# Reading a minibinder interface on an archaeal thioredoxin

The binder covers a varied surface on this archaeal thioredoxin: a loop bearing a tryptophan and a proline, the face of the helix that follows it, neighboring loops, and an acidic stretch of another helix. The 73-residue minibinder meets it with two helices and their connecting loop.

Target sequence: MIKLTKRNFEQVVENSQKPVVVIFAGEWCPDCNAIYPYFQHLEETYGEEITFARAHVTKEKEFWPRKFDFQYIPTFIFFKDGTIWKKFRDEGDIERIEEVIKQVIDRE

Starting binder sequence: SEEKRRETLESFKKAAKEAFKLARKYFGEELKDGFPANFEPKDEEEYKNRKKKFDKLNAFYQNKLQKIKELFQ

All structures and binding effects here are computed predictions, and none has been measured. Each variant is compared with the baseline, the best design so far, and substitutions are always in the binder.

## F39Y and F54V

Together, F39Y and F54V are computed to be neutral. In the binder's loop, tyrosine keeps phenylalanine's contact with target W28. On helix 2, F54 spans target W28, C29, P30 and N33, whereas valine reaches only W28. Binder L9 and L31 gain contacts that may offset this loss. The starting design remains the baseline.

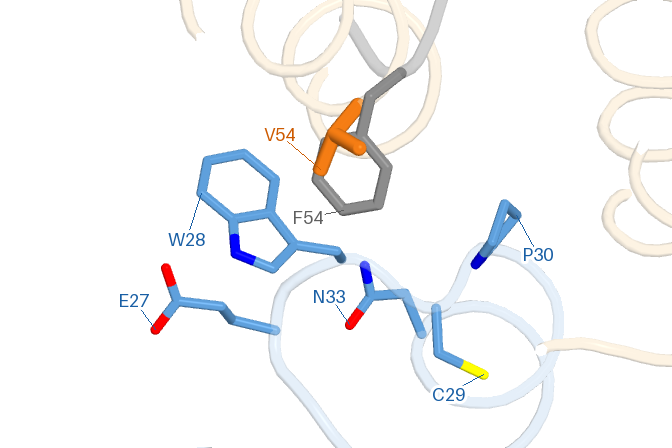
F54V beside target E27, W28, C29, P30 and N33, with the old side chain gray, the new one orange and the target blue. The close-ups each come from a single predicted structure, whose polar contacts are dashed; the description keeps to bonds found in a majority of the models.

## F35H and Y47I

The pairing of F35H with Y47I also comes out neutral and is not kept. Loop residue F35 nestles against target W28, C29, P30 and I73, with a backbone hydrogen bond to I73. Histidine gives this up and only grazes target Q71 and Y72. On helix 2, isoleucine still meets target W28. The contacts do not readily explain why so much loss is tolerated.

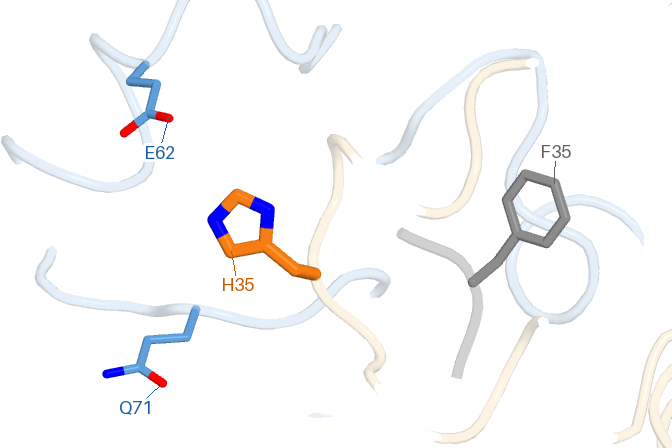
F35H near target E62 and Q71, with the old binder laid onto the new pose.

## K17I and Y47W

Combining K17I and Y47W is computed to be unfavorable, so both are dropped. On helix 1, isoleucine still touches target I94 and E95 but cannot form lysine's salt bridge to E95. The new tryptophan contacts target W28, while binder F39 and R50 lose it, and binder R24 loses its bridge to target D31. Lost charge pairing or crowding could be responsible.

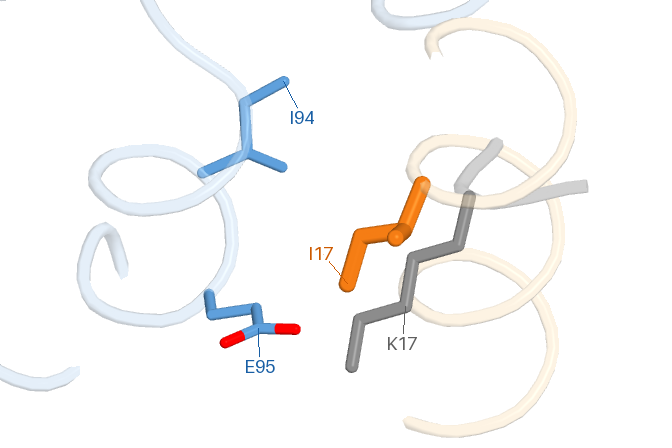
K17I beside target I94 and E95.

## E40I and K51Q

With E40I and K51Q, predicted binding is essentially unchanged, and so is the baseline. Loop position 40 has no lasting target contact as either residue. On helix 2, glutamine lies against target W28 as lysine does, suggesting that a positive charge is dispensable there.

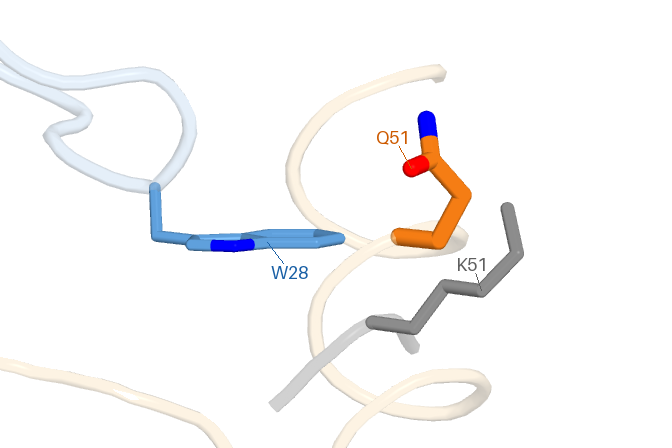
K51Q beside target W28.

## F39S and Y47T

The variant carrying F39S and Y47T is computed to be unfavorable and is set aside. Both replace aromatic rings beside target W28 with small polar groups. Threonine maintains contact, but serine hardly reaches. Poorer burial of the target's broad indole ring is a plausible cost.

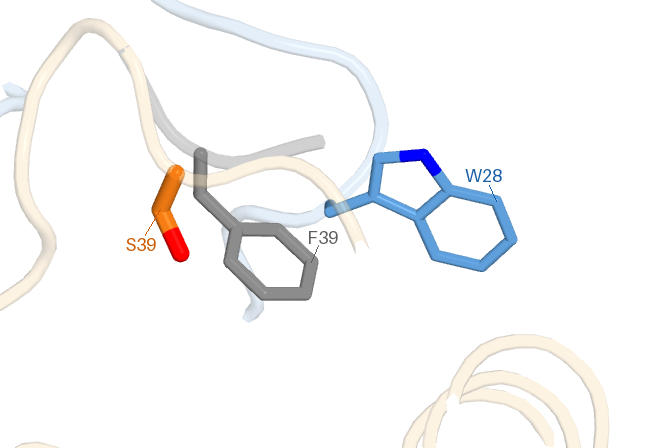
F39S beside target W28.

## F39Y and L65I

F39Y with L65I is computed to be neutral, and neither is adopted. Tyrosine again rests against target W28, and on helix 2 isoleucine takes over leucine's contact with target P37. Both preserve size and general character, which probably explains the tolerance.

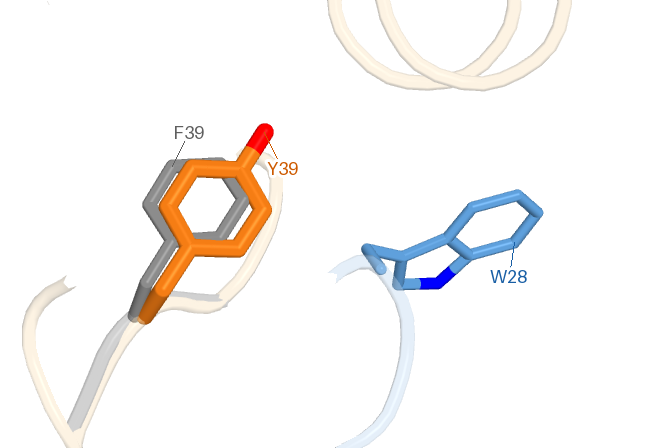
F39Y beside target W28.

## F20M and R50W

Introducing F20M and R50W is computed to be favorable. On helix 1, F20 touches target D31, D90 and G92, while flexible methionine keeps D31 and reaches the hydrophobic I35 and I94. On helix 2, R50 contacts only target W28. Tryptophan adds target P30 and hydrogen-bonds to the W28 backbone.

Both look like better matches to nonpolar surface, though their contributions cannot be separated. This variant becomes the baseline.

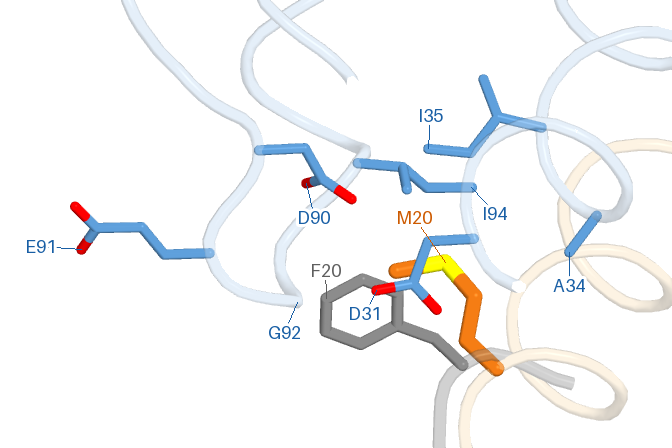
F20M among target D31, A34, I35, D90, E91, G92 and I94.

## K13A and L31W

Against the new baseline, K13A with L31W is computed to be unfavorable and is discarded. On helix 1, K13 lies along target Y38, I94 and E95, forming a salt bridge with E95. Alanine retains only Y38. In the loop, L31 touches target P30, but tryptophan finds no stable partner. Either loss could matter.

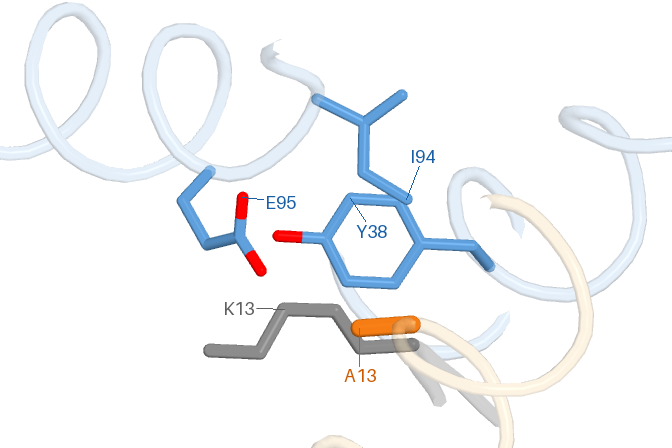
K13A near target Y38, I94 and E95.

## K13E and P36T

The computed effect of K13E and P36T is strongly unfavorable, and neither is kept. No reliable bound arrangement emerges, so the new contacts are unknown. Glutamate would put a negative charge near target E95, inviting repulsion. P36 only brushes target Q71, Y72 and I73, but its rigid ring may help shape the binder's loop.

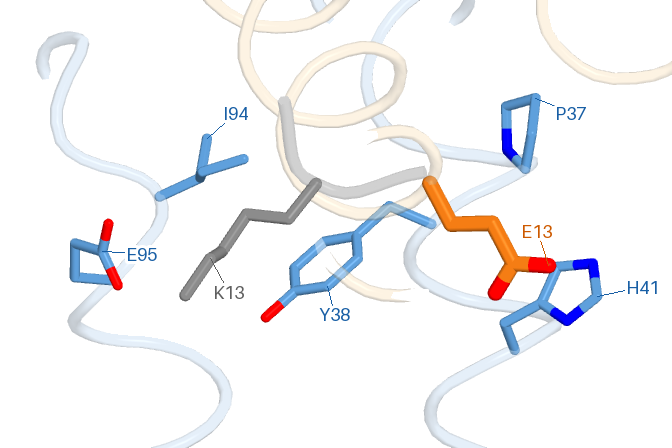
K13E near target P37, Y38, H41, I94 and E95, with the variant laid onto the earlier design's pose.

## R24A and K51E

R24A plus K51E is computed to be unfavorable, leaving the baseline in place. Alanine removes the salt bridge from helix 1 to target D31. Glutamate loses contact with target W28, which both lysine and glutamine maintain. A negative charge may suit that aromatic neighbor poorly, although the missing bridge is an equally reasonable explanation.

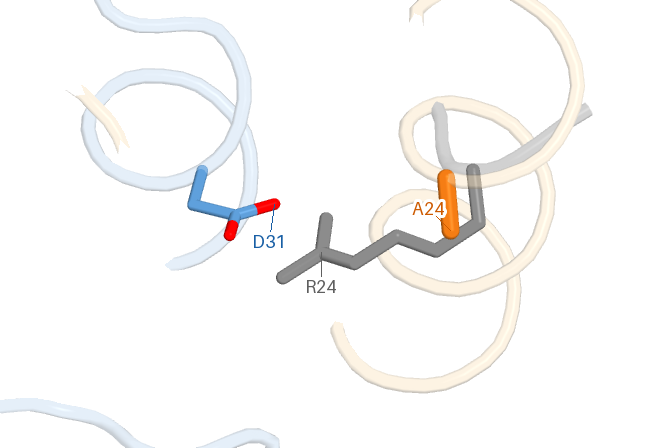
R24A near target D31.

## L9S and F54H

Making L9S and F54H together is computed to be strongly unfavorable, and the pair is dropped. On helix 1, L9 sits among target Y38, H41 and L42. Serine keeps only H41, with a backbone hydrogen bond. Histidine trades F54's packing for a hydrogen bond to target N33, and binder R6 loses its salt bridge to target E98.

The new hydrogen bonds apparently cannot repay the lost packing. Since the smaller valine is tolerated at 54 in an earlier variant, L9S or histidine's polarity is the likelier problem.

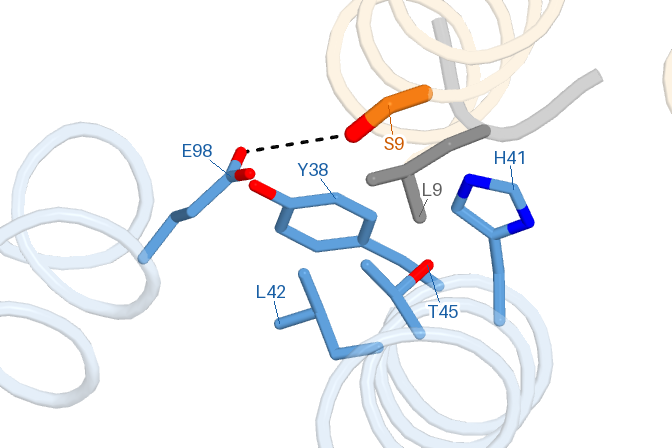
L9S near target Y38, H41, L42, T45 and E98.

## F12Y and D33K

For F12Y with D33K, the computed effect is favorable. On helix 1, tyrosine keeps phenylalanine's contacts with target P37, Y38 and H41. In the loop, lysine keeps aspartate's contact with target Y72 and its backbone hydrogen bond to target R89. Elsewhere, binder R5 gains a salt bridge to target E44.

The substituted residues' contacts do not explain the gain, though added positive charge may suit this acid-rich surface. Both substitutions join the baseline.

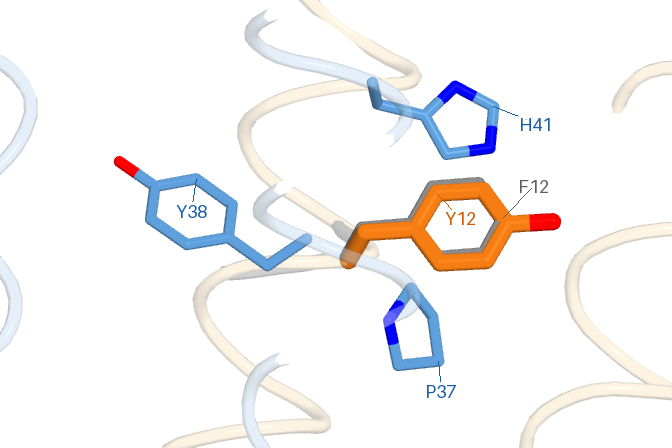
F12Y against target P37, Y38 and H41.

## K51E and L65K

K51E, this time with L65K, is computed to be strongly unfavorable and is not retained. Glutamate scarcely meets target W28, and lysine abandons leucine's contact with target P37. Binder W50 also loses its hydrogen bond to the target W28 backbone. Placing these charges at separate packing sites may unsettle helix 2.

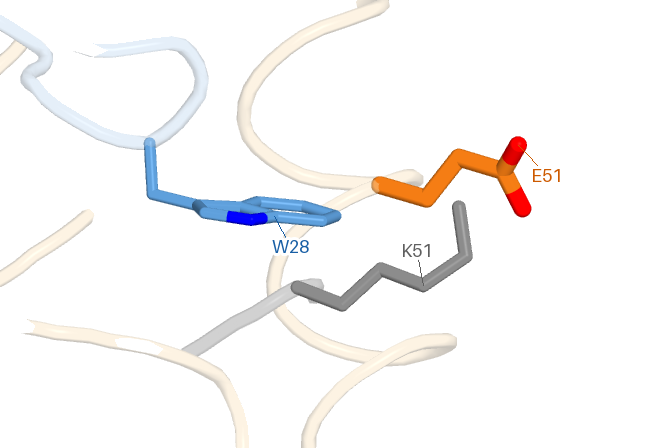
K51E near target W28.

## A16R and F54L

The combination of A16R and F54L is computed to be strongly unfavorable, so the baseline stands. On helix 1, A16 only skims target A34, I35, Y38 and I94. Arginine touches I94 and forms salt bridges with target D31 and D90, but binder R5 and R6 lose theirs to target E44 and E98. Leucine at 54 keeps target W28 and P30 and loses N33.

Given the earlier tolerance of valine at 54, one inference is that arginine's bulk displaces helix 1.

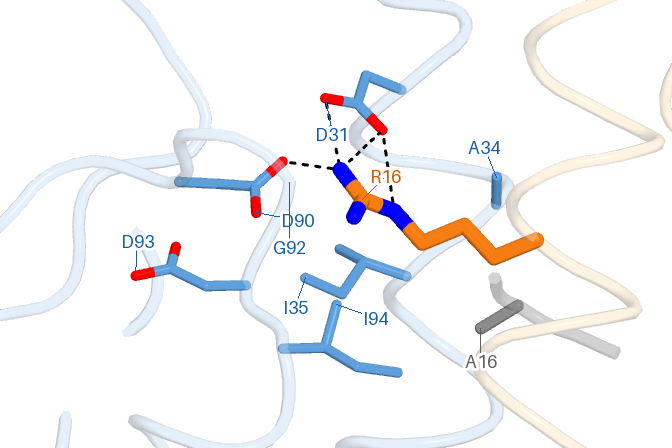
A16R among target D31, A34, I35, D90, G92, D93 and I94.

## Y12F and A19L

Reverting with Y12F while adding A19L is computed to be unfavorable, and neither is carried forward. Phenylalanine keeps the contacts with target P37, Y38 and H41. On helix 1, A19 fits against target A34, yet the larger leucine makes only glancing contact. Binder Y61 loses its hydrogen bond to the target A34 backbone and its contact with P37, suggesting a disturbed local fit.

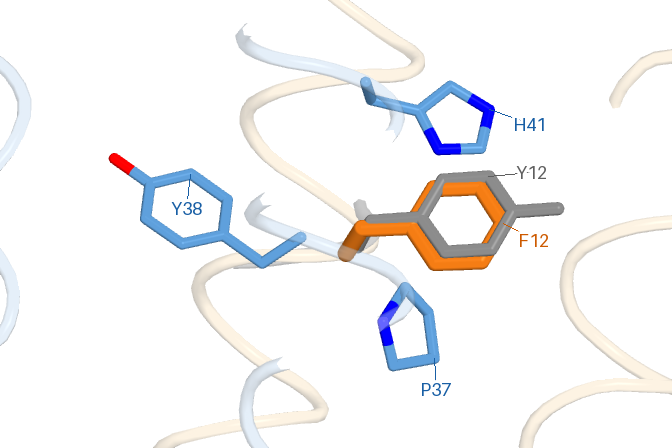
Y12F against target P37, Y38 and H41.

## Y12F and A16V

When Y12F accompanies A16V, the computed effect is strongly unfavorable, and the variant is set aside. The ring at 12 again keeps its partners. Valine presses against target A34, I35 and I94, but binder A19 loses target A34 and binder M20 loses target G92. Valine may act as a wedge, and its branching also suits a helix less well than alanine.

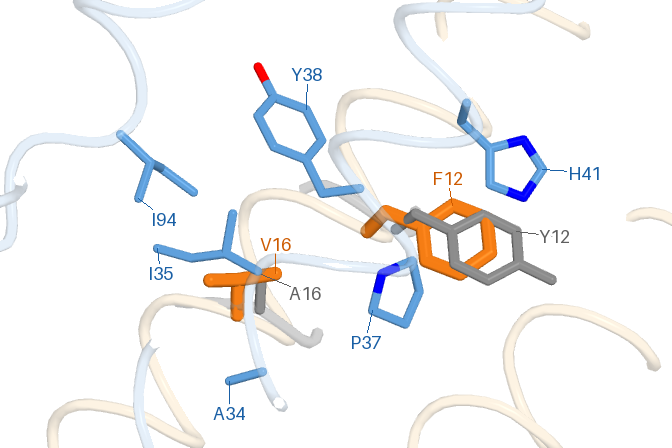
Y12F and A16V beside target A34, I35, P37, Y38, H41 and I94.

## A16V and A19L

A16V and A19L together are computed to be strongly unfavorable and are not kept. Valine again meets target A34, I35 and I94, leucine hardly contacts A34, and binder M20 again loses target G92. Every variant that enlarges A16 fares much worse, whichever substitution accompanies it, which suggests there is little spare room here.

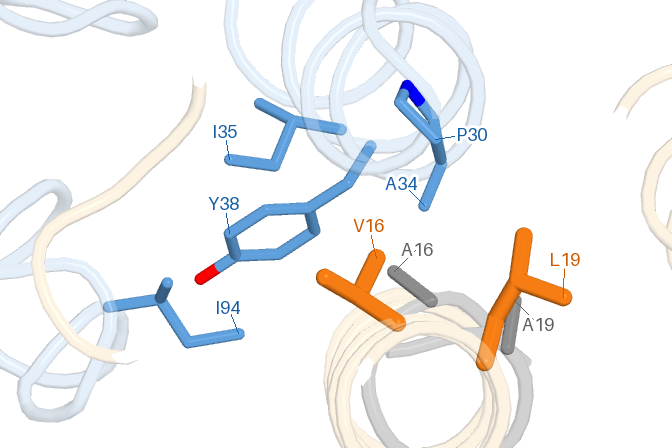
A16V and A19L near target P30, A34, I35, Y38 and I94.

## W50F and L57S

Pairing W50F with L57S is computed to be strongly unfavorable, and the baseline holds. Phenylalanine still touches target W28 but loses P30 and lacks the indole NH to bond with the W28 backbone. Binder F39 also loses target W28. On helix 2, serine gives up L57's faint contact with target P30. Losing the tryptophan is a plausible cause, though serine may also weaken the binder's own packing.

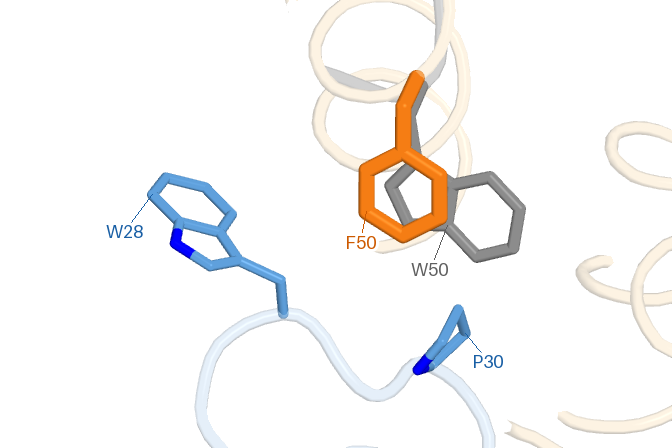
W50F beside target W28 and P30.

## What the target asks of a binder

The best design carries F12Y, F20M, D33K and R50W. Its predicted binding is far better than that of the starting design, and its interface is modelled with confidence.

Final binder sequence: SEEKRRETLESYKKAAKEAMKLARKYFGEELKKGFPANFEPKDEEEYKNWKKKFDKLNAFYQNKLQKIKELFQ

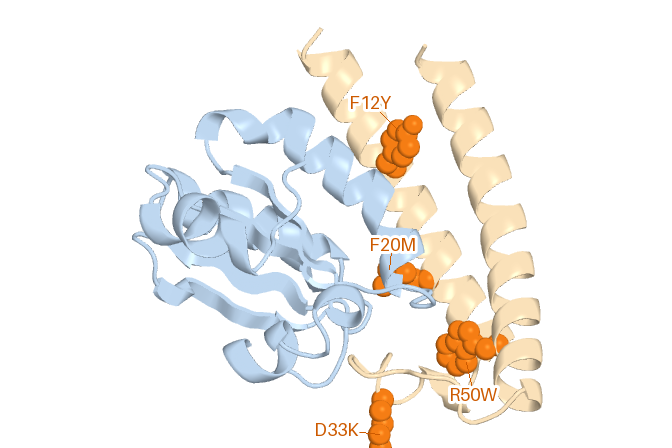
The final complex, with the target pale blue, the binder pale orange and side chains that differ from the start shown as orange spheres.

The predictions favor generous cover for target W28 and P30: tryptophan at binder position 50, an aromatic ring at 39 and a sizable side chain at 47, where tyrosine or isoleucine serves. Position 54 appears to prefer a nonpolar residue. Binder F35 and A37 make backbone hydrogen bonds to target I73 and Q71, although F35H is tolerated in the pair tested.

Along the target's helices, the predictions favor hydrophobic or aromatic residues at binder positions 9, 12 and 65, methionine at 20, and small alanines at 16 and 19. Around this core, binder R5, R6, K17 and R24 pair with target E44, E98, E95 and D31, and lysine is favored at 13 and possibly 33.

Because substitutions come in pairs, individual assignments remain inferences. The computed pattern argues against bulk at binder positions 16 and 19, glutamate at 13 or 51, and trading nonpolar packing for small polar or charged side chains.